Client: The target is bacterial benzene 1,2-dioxygenase.

Target sequence: MTIALETQVRVQNFIYAELRYLDDRDWDNWLSLFDEGVEFWVPAWDSEYETTTDPQSEMSLIFYSSRSGLEDRVFRIRTGLSAASTPLPRTCHIVSNIQITEASEGYGVTANWVSYAFRNGETTTFYGSYNYRILEDGSGFRIGAKKIIVMNDLIPTVLDIYNI

Starting minibinder: MSEKKLKEYRSFYELLKKLFKELIAEGHDVEEVTEAQHLAREASYENGDYSEEAIISWVKKNFKALQ

A model of the two together, with the target as the first chain:
């Protein structure tokens, strides 16, 4: 199904804004992009070729069934309760290969991503794929679901929202 | 990370996957277990300690099911 060019640009710019907010440490604007009922999910790898598929019965690296989990994580970052986030790394997210499809409540978006994080003299790279469900209403776009596949086999540093 | 630390990390990660299934089977809330495991990984990374003792201590602190 073909998405109008104007809509493609608007959706792409929304995705770019989400990642820019992360790199700018603009937590309030970043959180504001998410629906209250968002599903935020980073599955774990279960084997060479398969991630875990059911966050209710299998381990995830990160899983929240509402925005409140993301709010709690931002709170821990801001207050210093996350020792691994003190100091915060300097991050840079790159996203590409954005594909947009229509869905009954908005749009499905797939993409590839890479992030670079510098902390304590070291640079760590994470990479993988995103799968978004973008909701649209009269006030604009919101993230209804974000599934993040981290293709790295080992994660030798802390994996948190600013890395992914 | 040294080769020894990476090996410990892999064992730690596999133990976390096993304990997740056990805790869920015992009726613990999935989001609580997931968040606690994230915090355990964070603490283990900061301390440089991926030993079984570290995971057992985490479980004792957070869940009585394995007491």
């Amino acid at each position: 199904m073909t998405i109008a060019l104007e809509t493609q640009v608007r959706v792409q710019n929304f995705i770019y804004a989400e990642l820019r907010y992360l790199d700018d440490r603009d937590w309030d604007n970043w959180l504001s992009l998410f629906d209250e009922g968002v599903e935020f999910w980073v599955p774990a790898w279960d084997s060479e070729y398969e991630t875990t598929t059911d966050p209710q019965s299998e381990m995830s690296l990160i899983f929240y069934s509402s925005r409140s989990g993301l709010e709690d994580r931002v709170f821990r970052i801001r207050t210093g309760l996350s020792a691994a986030s003190t100091p915060l790394p300097r991050t840079c997210h790159i996203v590409s290969n954005i594909q947009i499809t229509e869905a009954s409540e908005g749009y499905g978006v797939t993409a590839n991503w890479v992030s670079y994080a510098f902390r304590n003299g070291e640079t760590t790279t994470f990479y993988g794929s995103y799968n978004y469900r973008i909701l649209e209403d009269g006030s604009g776009f919101r993230i209804g679901a974000k599934k993040i596949i981290v293709m790295n086999d080992l994660i030798p540093t802390v994996l948190d929202i600013y890395n992914i | 990370m040294s080769e020894k630390k990476l090996k410990e990390y892999r064992s730690f990660y596999e133990l976390l996957k096993k304990l997740f299934k056990e805790l869920i089977a015992e009726g613990h809330d999935v989001e609580e277990v997931t968040e606690a495991q994230h915090l355990a990984r964070e603490a283990s990374y900061e301390n440089g300690d991926y030993s079984e003792e570290a995971i057992i201590s985490w479980v004792k602190k957070n869940f009585k099911a394995l007491q």

Every structure and binding outcome here comes from computation rather than measurement.

In the first round, do the binder replacements Tyr9→Trp, Phe20→His and Thr34→His compromise binding?

Consultant: No, the variant is predicted to match the start, which remains the parent. His20 and His34 hydrogen-bond to the target backbone at Glu58 and Ser60, but Trp9 trades the target's Leu154 and Ile155 for Pro156. Gains and losses may cancel.

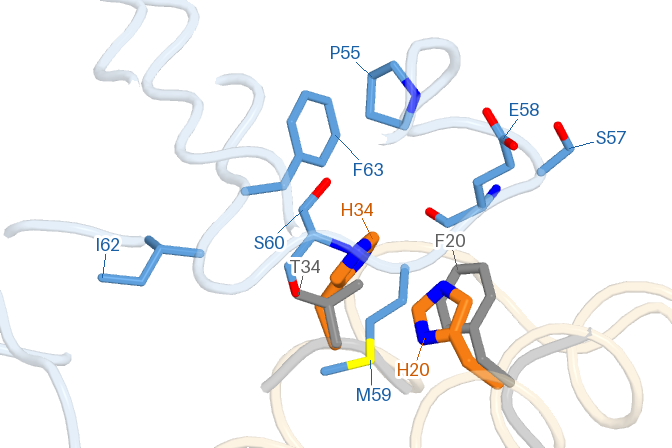
Thr34→His and Phe20→His near target Glu58, Met59 and Ser60, with old side chains gray, new ones orange and target residues blue. Throughout, dashed lines are the polar contacts of just the one model drawn; the text counts only contacts that most of the models share.

Client: Does Tyr13→His make the binder stickier?

Consultant: Yes, stickier by prediction, and this becomes the parent. In helix 1, His13 gives up tyrosine's packing against target Leu61 and hydrogen-bonds to the backbone of target Trp45. Binder Lys17 also gains a salt bridge with target Asp46, so the smaller ring may let both polar partners reach this loop.

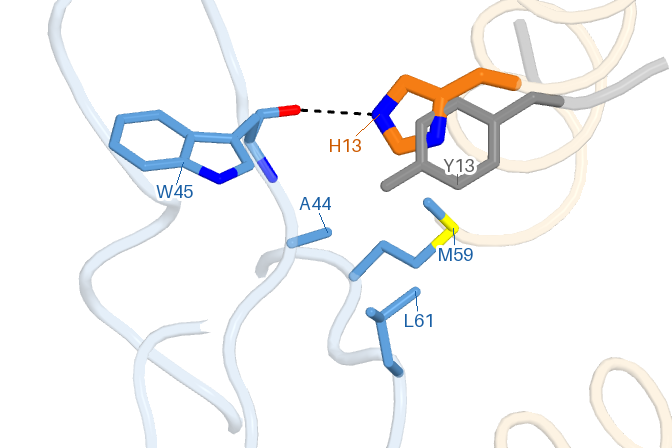
Tyr13→His beside target Trp45 and Leu61.

Client: How do Val30→Trp and Glu46→Val alter recognition of the target?

Consultant: Predicted recognition is unchanged, so the parent stays. In helix 2, Trp30 adds contact with target Pro55 and Val46 with target Ala84, but binder Glu31 loses its backbone bond to target Ser65 and its neighbouring packing, perhaps offsetting those gains.

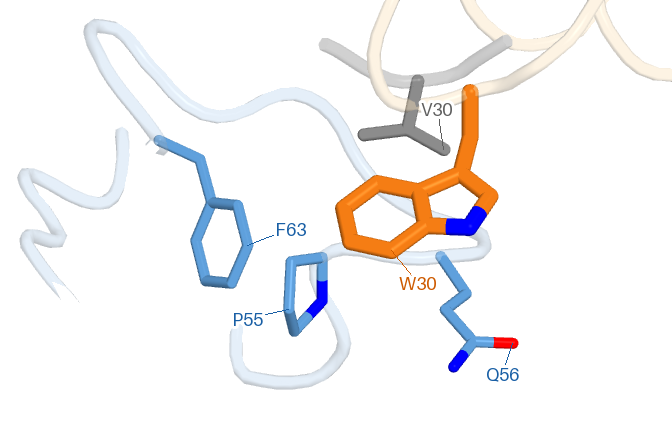
Val30→Trp with target Pro55, Gln56 and Phe63.

Client: Is the Leu16→Ala, Glu35→Asp, Glu46→Ile variant a weaker or stronger partner?

Consultant: Neither, as modelled, and it is set aside. Ala16 still touches target Met59, the shorter Asp35 keeps its hydrogen bond to target Tyr64 and salt bridge with target Arg73, and Ile46 adds target Ala84. The existing chemistry largely survives.

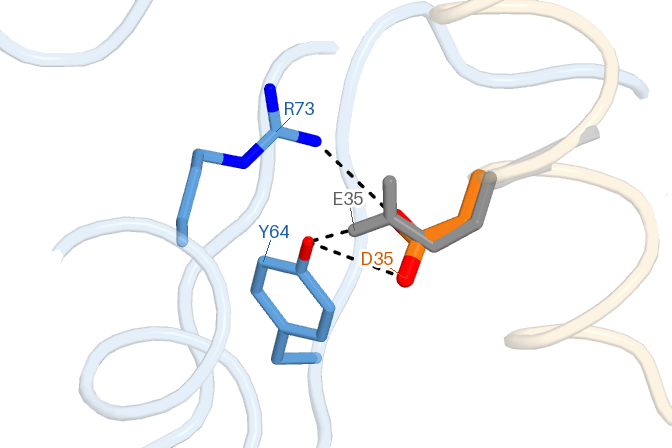
Glu35→Asp with target Tyr64 and Arg73.

Client: How would you describe the impact of Leu6→Lys, Tyr9→Leu and Val30→Ala?

Consultant: Strongly positive, the predictions say, and all three carry forward. Lys6 now rests against target Leu154, as does binder Arg10, while Leu9 keeps that contact and exchanges target Ile155 for Pro156. Ala30 retains target Gln56 but releases target Phe63. Helix 1 may sit better around Leu154, though no single replacement can take the credit.

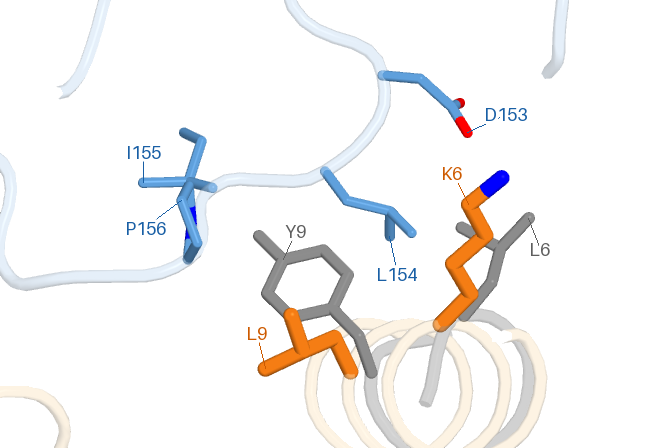
Tyr9→Leu and Leu6→Lys along target Asp153 to Pro156.

Client: After Arg10→Tyr, His38→Phe and Tyr45→Arg, does it bind more or less avidly?

Consultant: Less avidly, by prediction, so the parent stands. Tyr10 turns a salt bridge with target Asp153 into a hydrogen bond, and Phe38 cannot keep histidine's hydrogen bond to target Arg73. Arg45 leaves target Pro156 and Thr157 and brings like charge near target Arg119. Any of these could contribute.

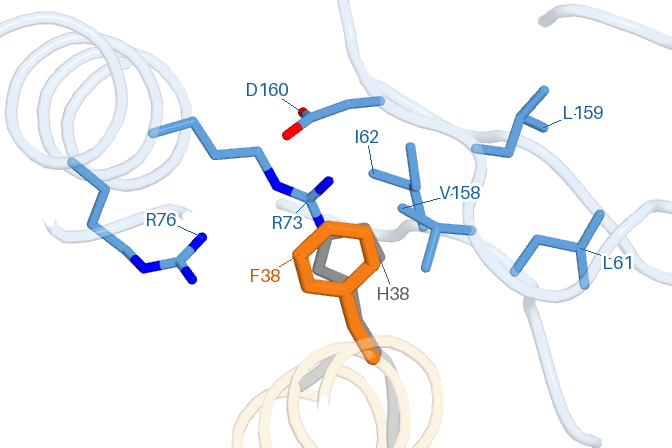
His38→Phe among target Arg73, Val158 and Asp160.

Client: Do Ile24→Val and Tyr45→Arg compromise binding relative to the parent?

Consultant: Yes, computed binding suffers, and neither is kept. Position 24 only grazes target Gln56 either way, while Arg45 again sheds loop contacts and approaches target Arg119. That repetition suggests lost packing and charge repulsion, although binder His13 also loses its hydrogen bond.

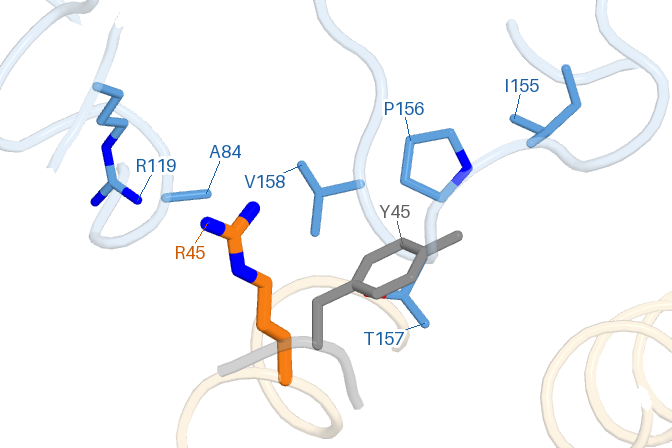
Tyr45→Arg near target Arg119 and Ile155 to Val158.

Client: Does Arg41→Leu make it stickier?

Consultant: No, about equally sticky in the model, so the parent stays. This helix 2 side chain switches from target Leu61 to target Val158, apparently an even exchange of nonpolar contact.

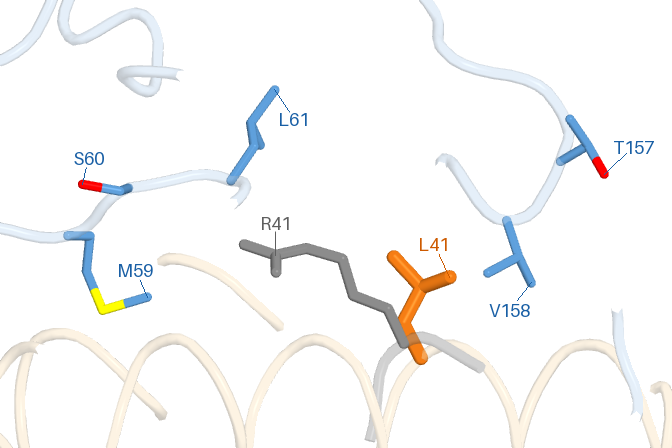
Arg41→Leu with target Leu61 and Val158.

Client: How do the binder's Glu32→Ile and Phe63→Leu alter recognition?

Consultant: Predicted recognition improves, making this the parent. Neither position, in helices 2 and 3 respectively, touches the target consistently before or after, so contacts don't explain the gain.

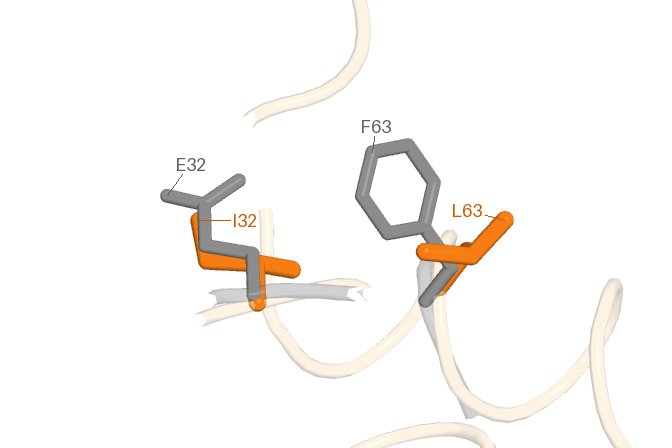
The binder's Glu32→Ile and Phe63→Leu, with no target residue close enough to draw.

Client: Is the Lys17→Met variant a weaker or stronger partner?

Consultant: Apparently neither, by prediction, and lysine stays. Methionine loses the salt bridge and backbone hydrogen bond to target Asp46 but still lies against it and target Met59. Packing by a slender chain may matter more here than charge.

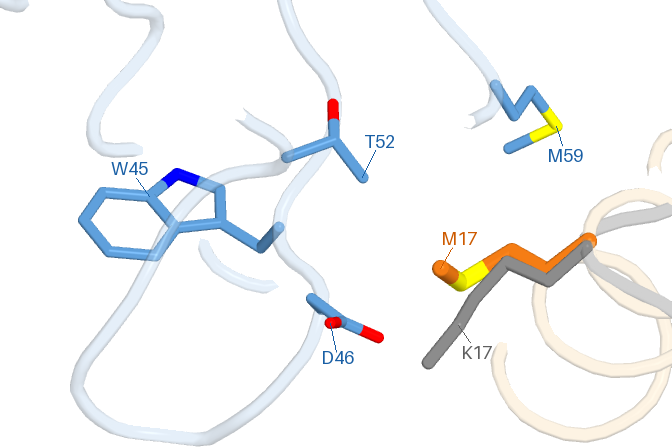
Lys17→Met beside target Asp46 and Met59.

Client: What impact does Tyr45→Phe have on binding?

Consultant: Most likely negligible, as computed, so tyrosine remains. Both rings cover target Pro156, Thr157 and Val158, suggesting that the hydroxyl is dispensable.

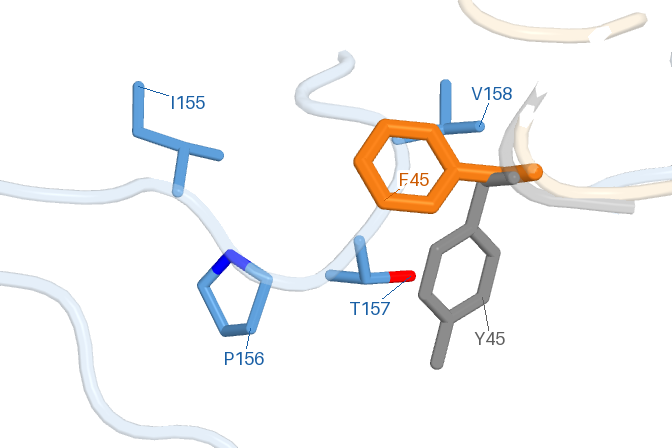
Tyr45→Phe with target Pro156, Thr157 and Val158.

Client: After Ile24→Met and Arg41→His, is binding more or less avid?

Consultant: Modelled binding looks unchanged, and the parent holds. Met24 only brushes the target, much as isoleucine does, while His41 moves from target Leu61 to target Val158. Neither seems to supply a decisive contact.

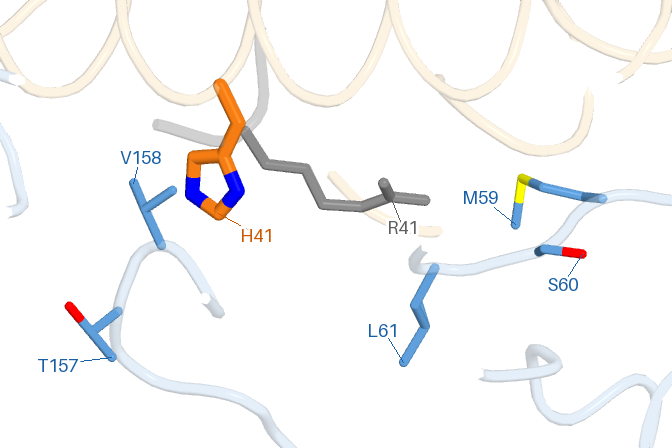
Arg41→His near target Leu61 and Val158.

Client: Do Arg10→Leu and Lys17→Phe compromise binding?

Consultant: Yes, they are predicted to, and both are dropped. The salt bridges to target Asp153 and Asp46 disappear, although Phe17 spreads onto target Ala44, Trp45 and Thr52. Since methionine is tolerated at 17, losing that charge alone is an unlikely cause. The ring's bulk or the missing polar group at 10 may be responsible.

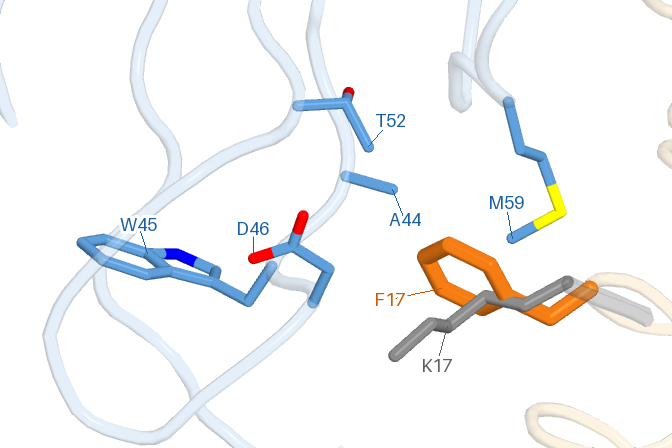
Lys17→Phe among target Ala44, Trp45, Asp46, Thr52 and Met59.

Client: Does Arg10→His make the binder stickier?

Consultant: No, it is expected to be about as sticky, so arginine stays. Histidine keeps contact with target Leu154 and replaces the salt bridge to target Asp153 with a hydrogen bond, which appears sufficient.

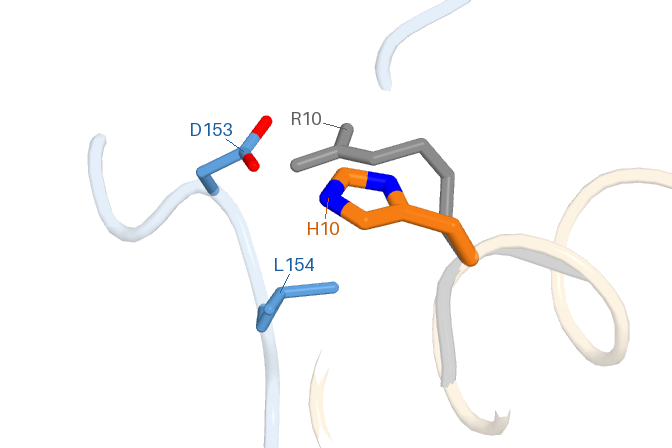
Arg10→His with target Asp153 and Leu154.

Client: How do Ile24→Asn and Thr34→Trp alter recognition?

Consultant: Recognition worsens in the prediction, leaving the parent in place. Asn24 gains a backbone hydrogen bond to target Gln56. Threonine's contacts with target Ser60, Ile62 and Phe63 give way to tryptophan lying along the target strand from Leu61 to Tyr64. However, binder Glu35 loses its hydrogen bond to that tyrosine, so the large ring may unsettle its neighbours.

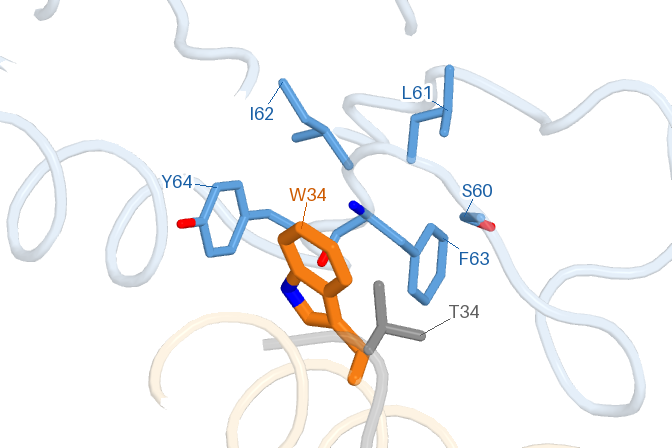
Thr34→Trp along target Ser60 to Tyr64.

Client: Is the Phe20→Ser, Glu31→Thr variant a weaker or stronger partner?

Consultant: Weaker, the model indicates, so it goes no further. Ser20 keeps target Met59 but loses the ring's contact with target Ser57 and Glu58. Thr31 lacks glutamate's hydrogen bonds to target Ser65. Both may be too short, though their effects aren't separated.

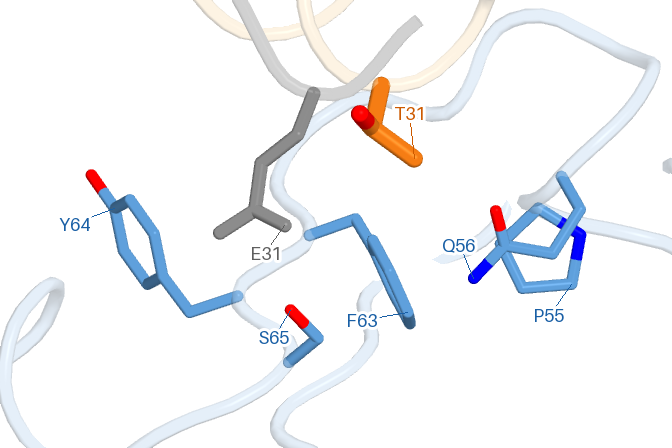
Glu31→Thr near target Gln56, Phe63, Tyr64 and Ser65.

Client: How would you describe the impact of His38→Glu, Tyr45→Gln and Glu46→Phe?

Consultant: Most likely negative, according to the predictions, and the parent stays. Glu38 forms a salt bridge with target Arg73 but loses histidine's packing against it and target Ile62. Gln45 trades ring contacts for hydrogen bonds to target Thr157 and Val158, and Phe46 loses target Ala84. The polar gains may not repay the lost packing.

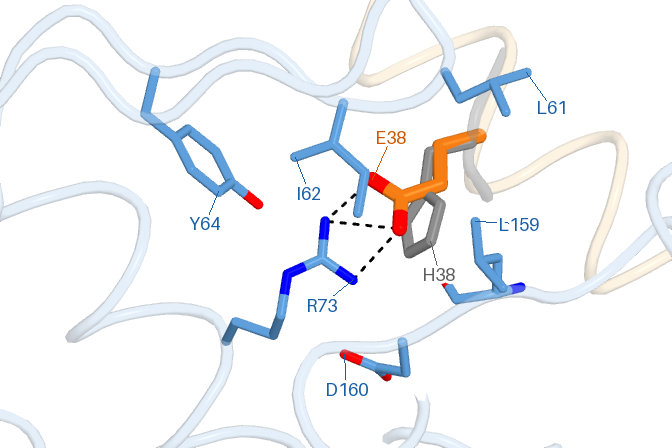
His38→Glu with target Ile62, Tyr64 and Arg73.

Client: After His38→Glu and Arg41→His, does it bind more or less avidly?

Consultant: Less avidly, as computed, so neither carries forward. Glu38 keeps target Ile62 this time and pairs with target Arg73, but again lacks the ring's packing against that arginine. His41 shifts from target Leu61 to target Val158.

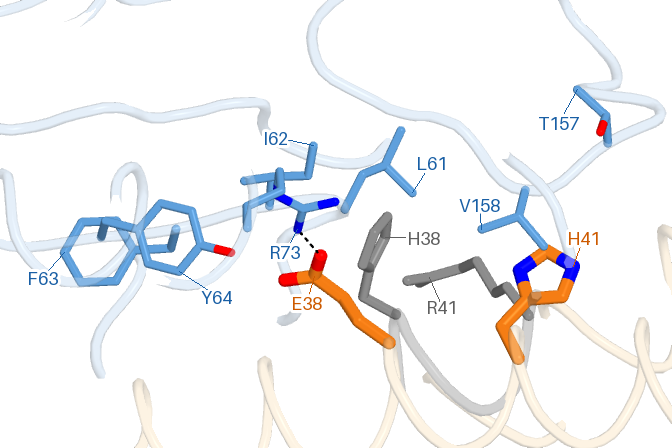
His38→Glu and Arg41→His among target Leu61, Ile62, Arg73 and Val158.

Client: Does Arg41→His alone compromise binding?

Consultant: No, it is predicted to match the parent, which is retained. His41 makes the same shift from target Leu61 to target Val158, pointing to Glu38 as the likely liability in the previous round.

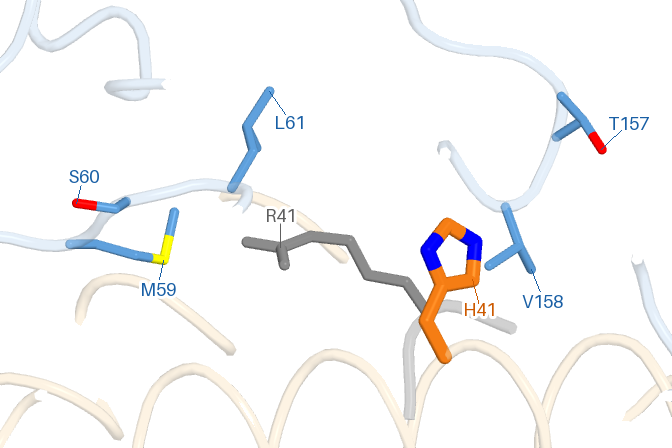
Arg41→His with target Leu61, Thr157 and Val158.

Client: Which design ranks best overall?

Consultant: The parent from round nine, predicted to bind far better than the start. It carries Leu6→Lys, Tyr9→Leu, Tyr13→His, Val30→Ala, Glu32→Ile and Phe63→Leu.

Final sequence: MSEKKKKELRSFHELLKKLFKELIAEGHDAEIVTEAQHLAREASYENGDYSEEAIISWVKKNLKALQ

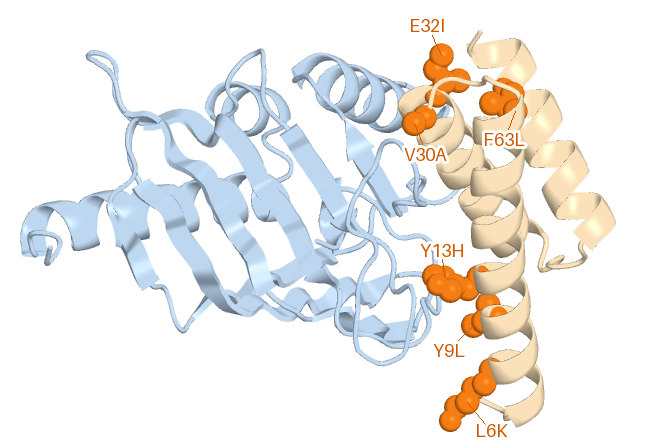
The final complex, with the target pale blue, the binder pale orange and side chains that differ from the start as orange spheres.

Client: What does this target want from a binder?

Consultant: On helix 1, the predictions favor Lys6 and Leu9 around target Leu154, arginine or histidine at 10 facing target Asp153, and His13 near the backbone of target Trp45. Target Met59 is covered by Phe20 and a slender lysine or methionine at 17.

On helix 2, they favor compact Ala30 and Thr34, Glu31 reaching target Ser65, and an acid at 35 alongside His38 at target Arg73. Binder Glu42 hydrogen-bonds to the target's Ser82 loop, while tyrosine or phenylalanine at 45 covers target Pro156 to Val158. Binder position 41 is tolerant, and the binder's Ile32 and Leu63 are favored together without steady target contact.

They disfavor glutamate at 38 and designs with arginine at 45, near target Arg119. Bulky rings at 17 or 34 and shortened side chains at 20 and 31 also warrant caution, though that evidence comes only from combined replacements.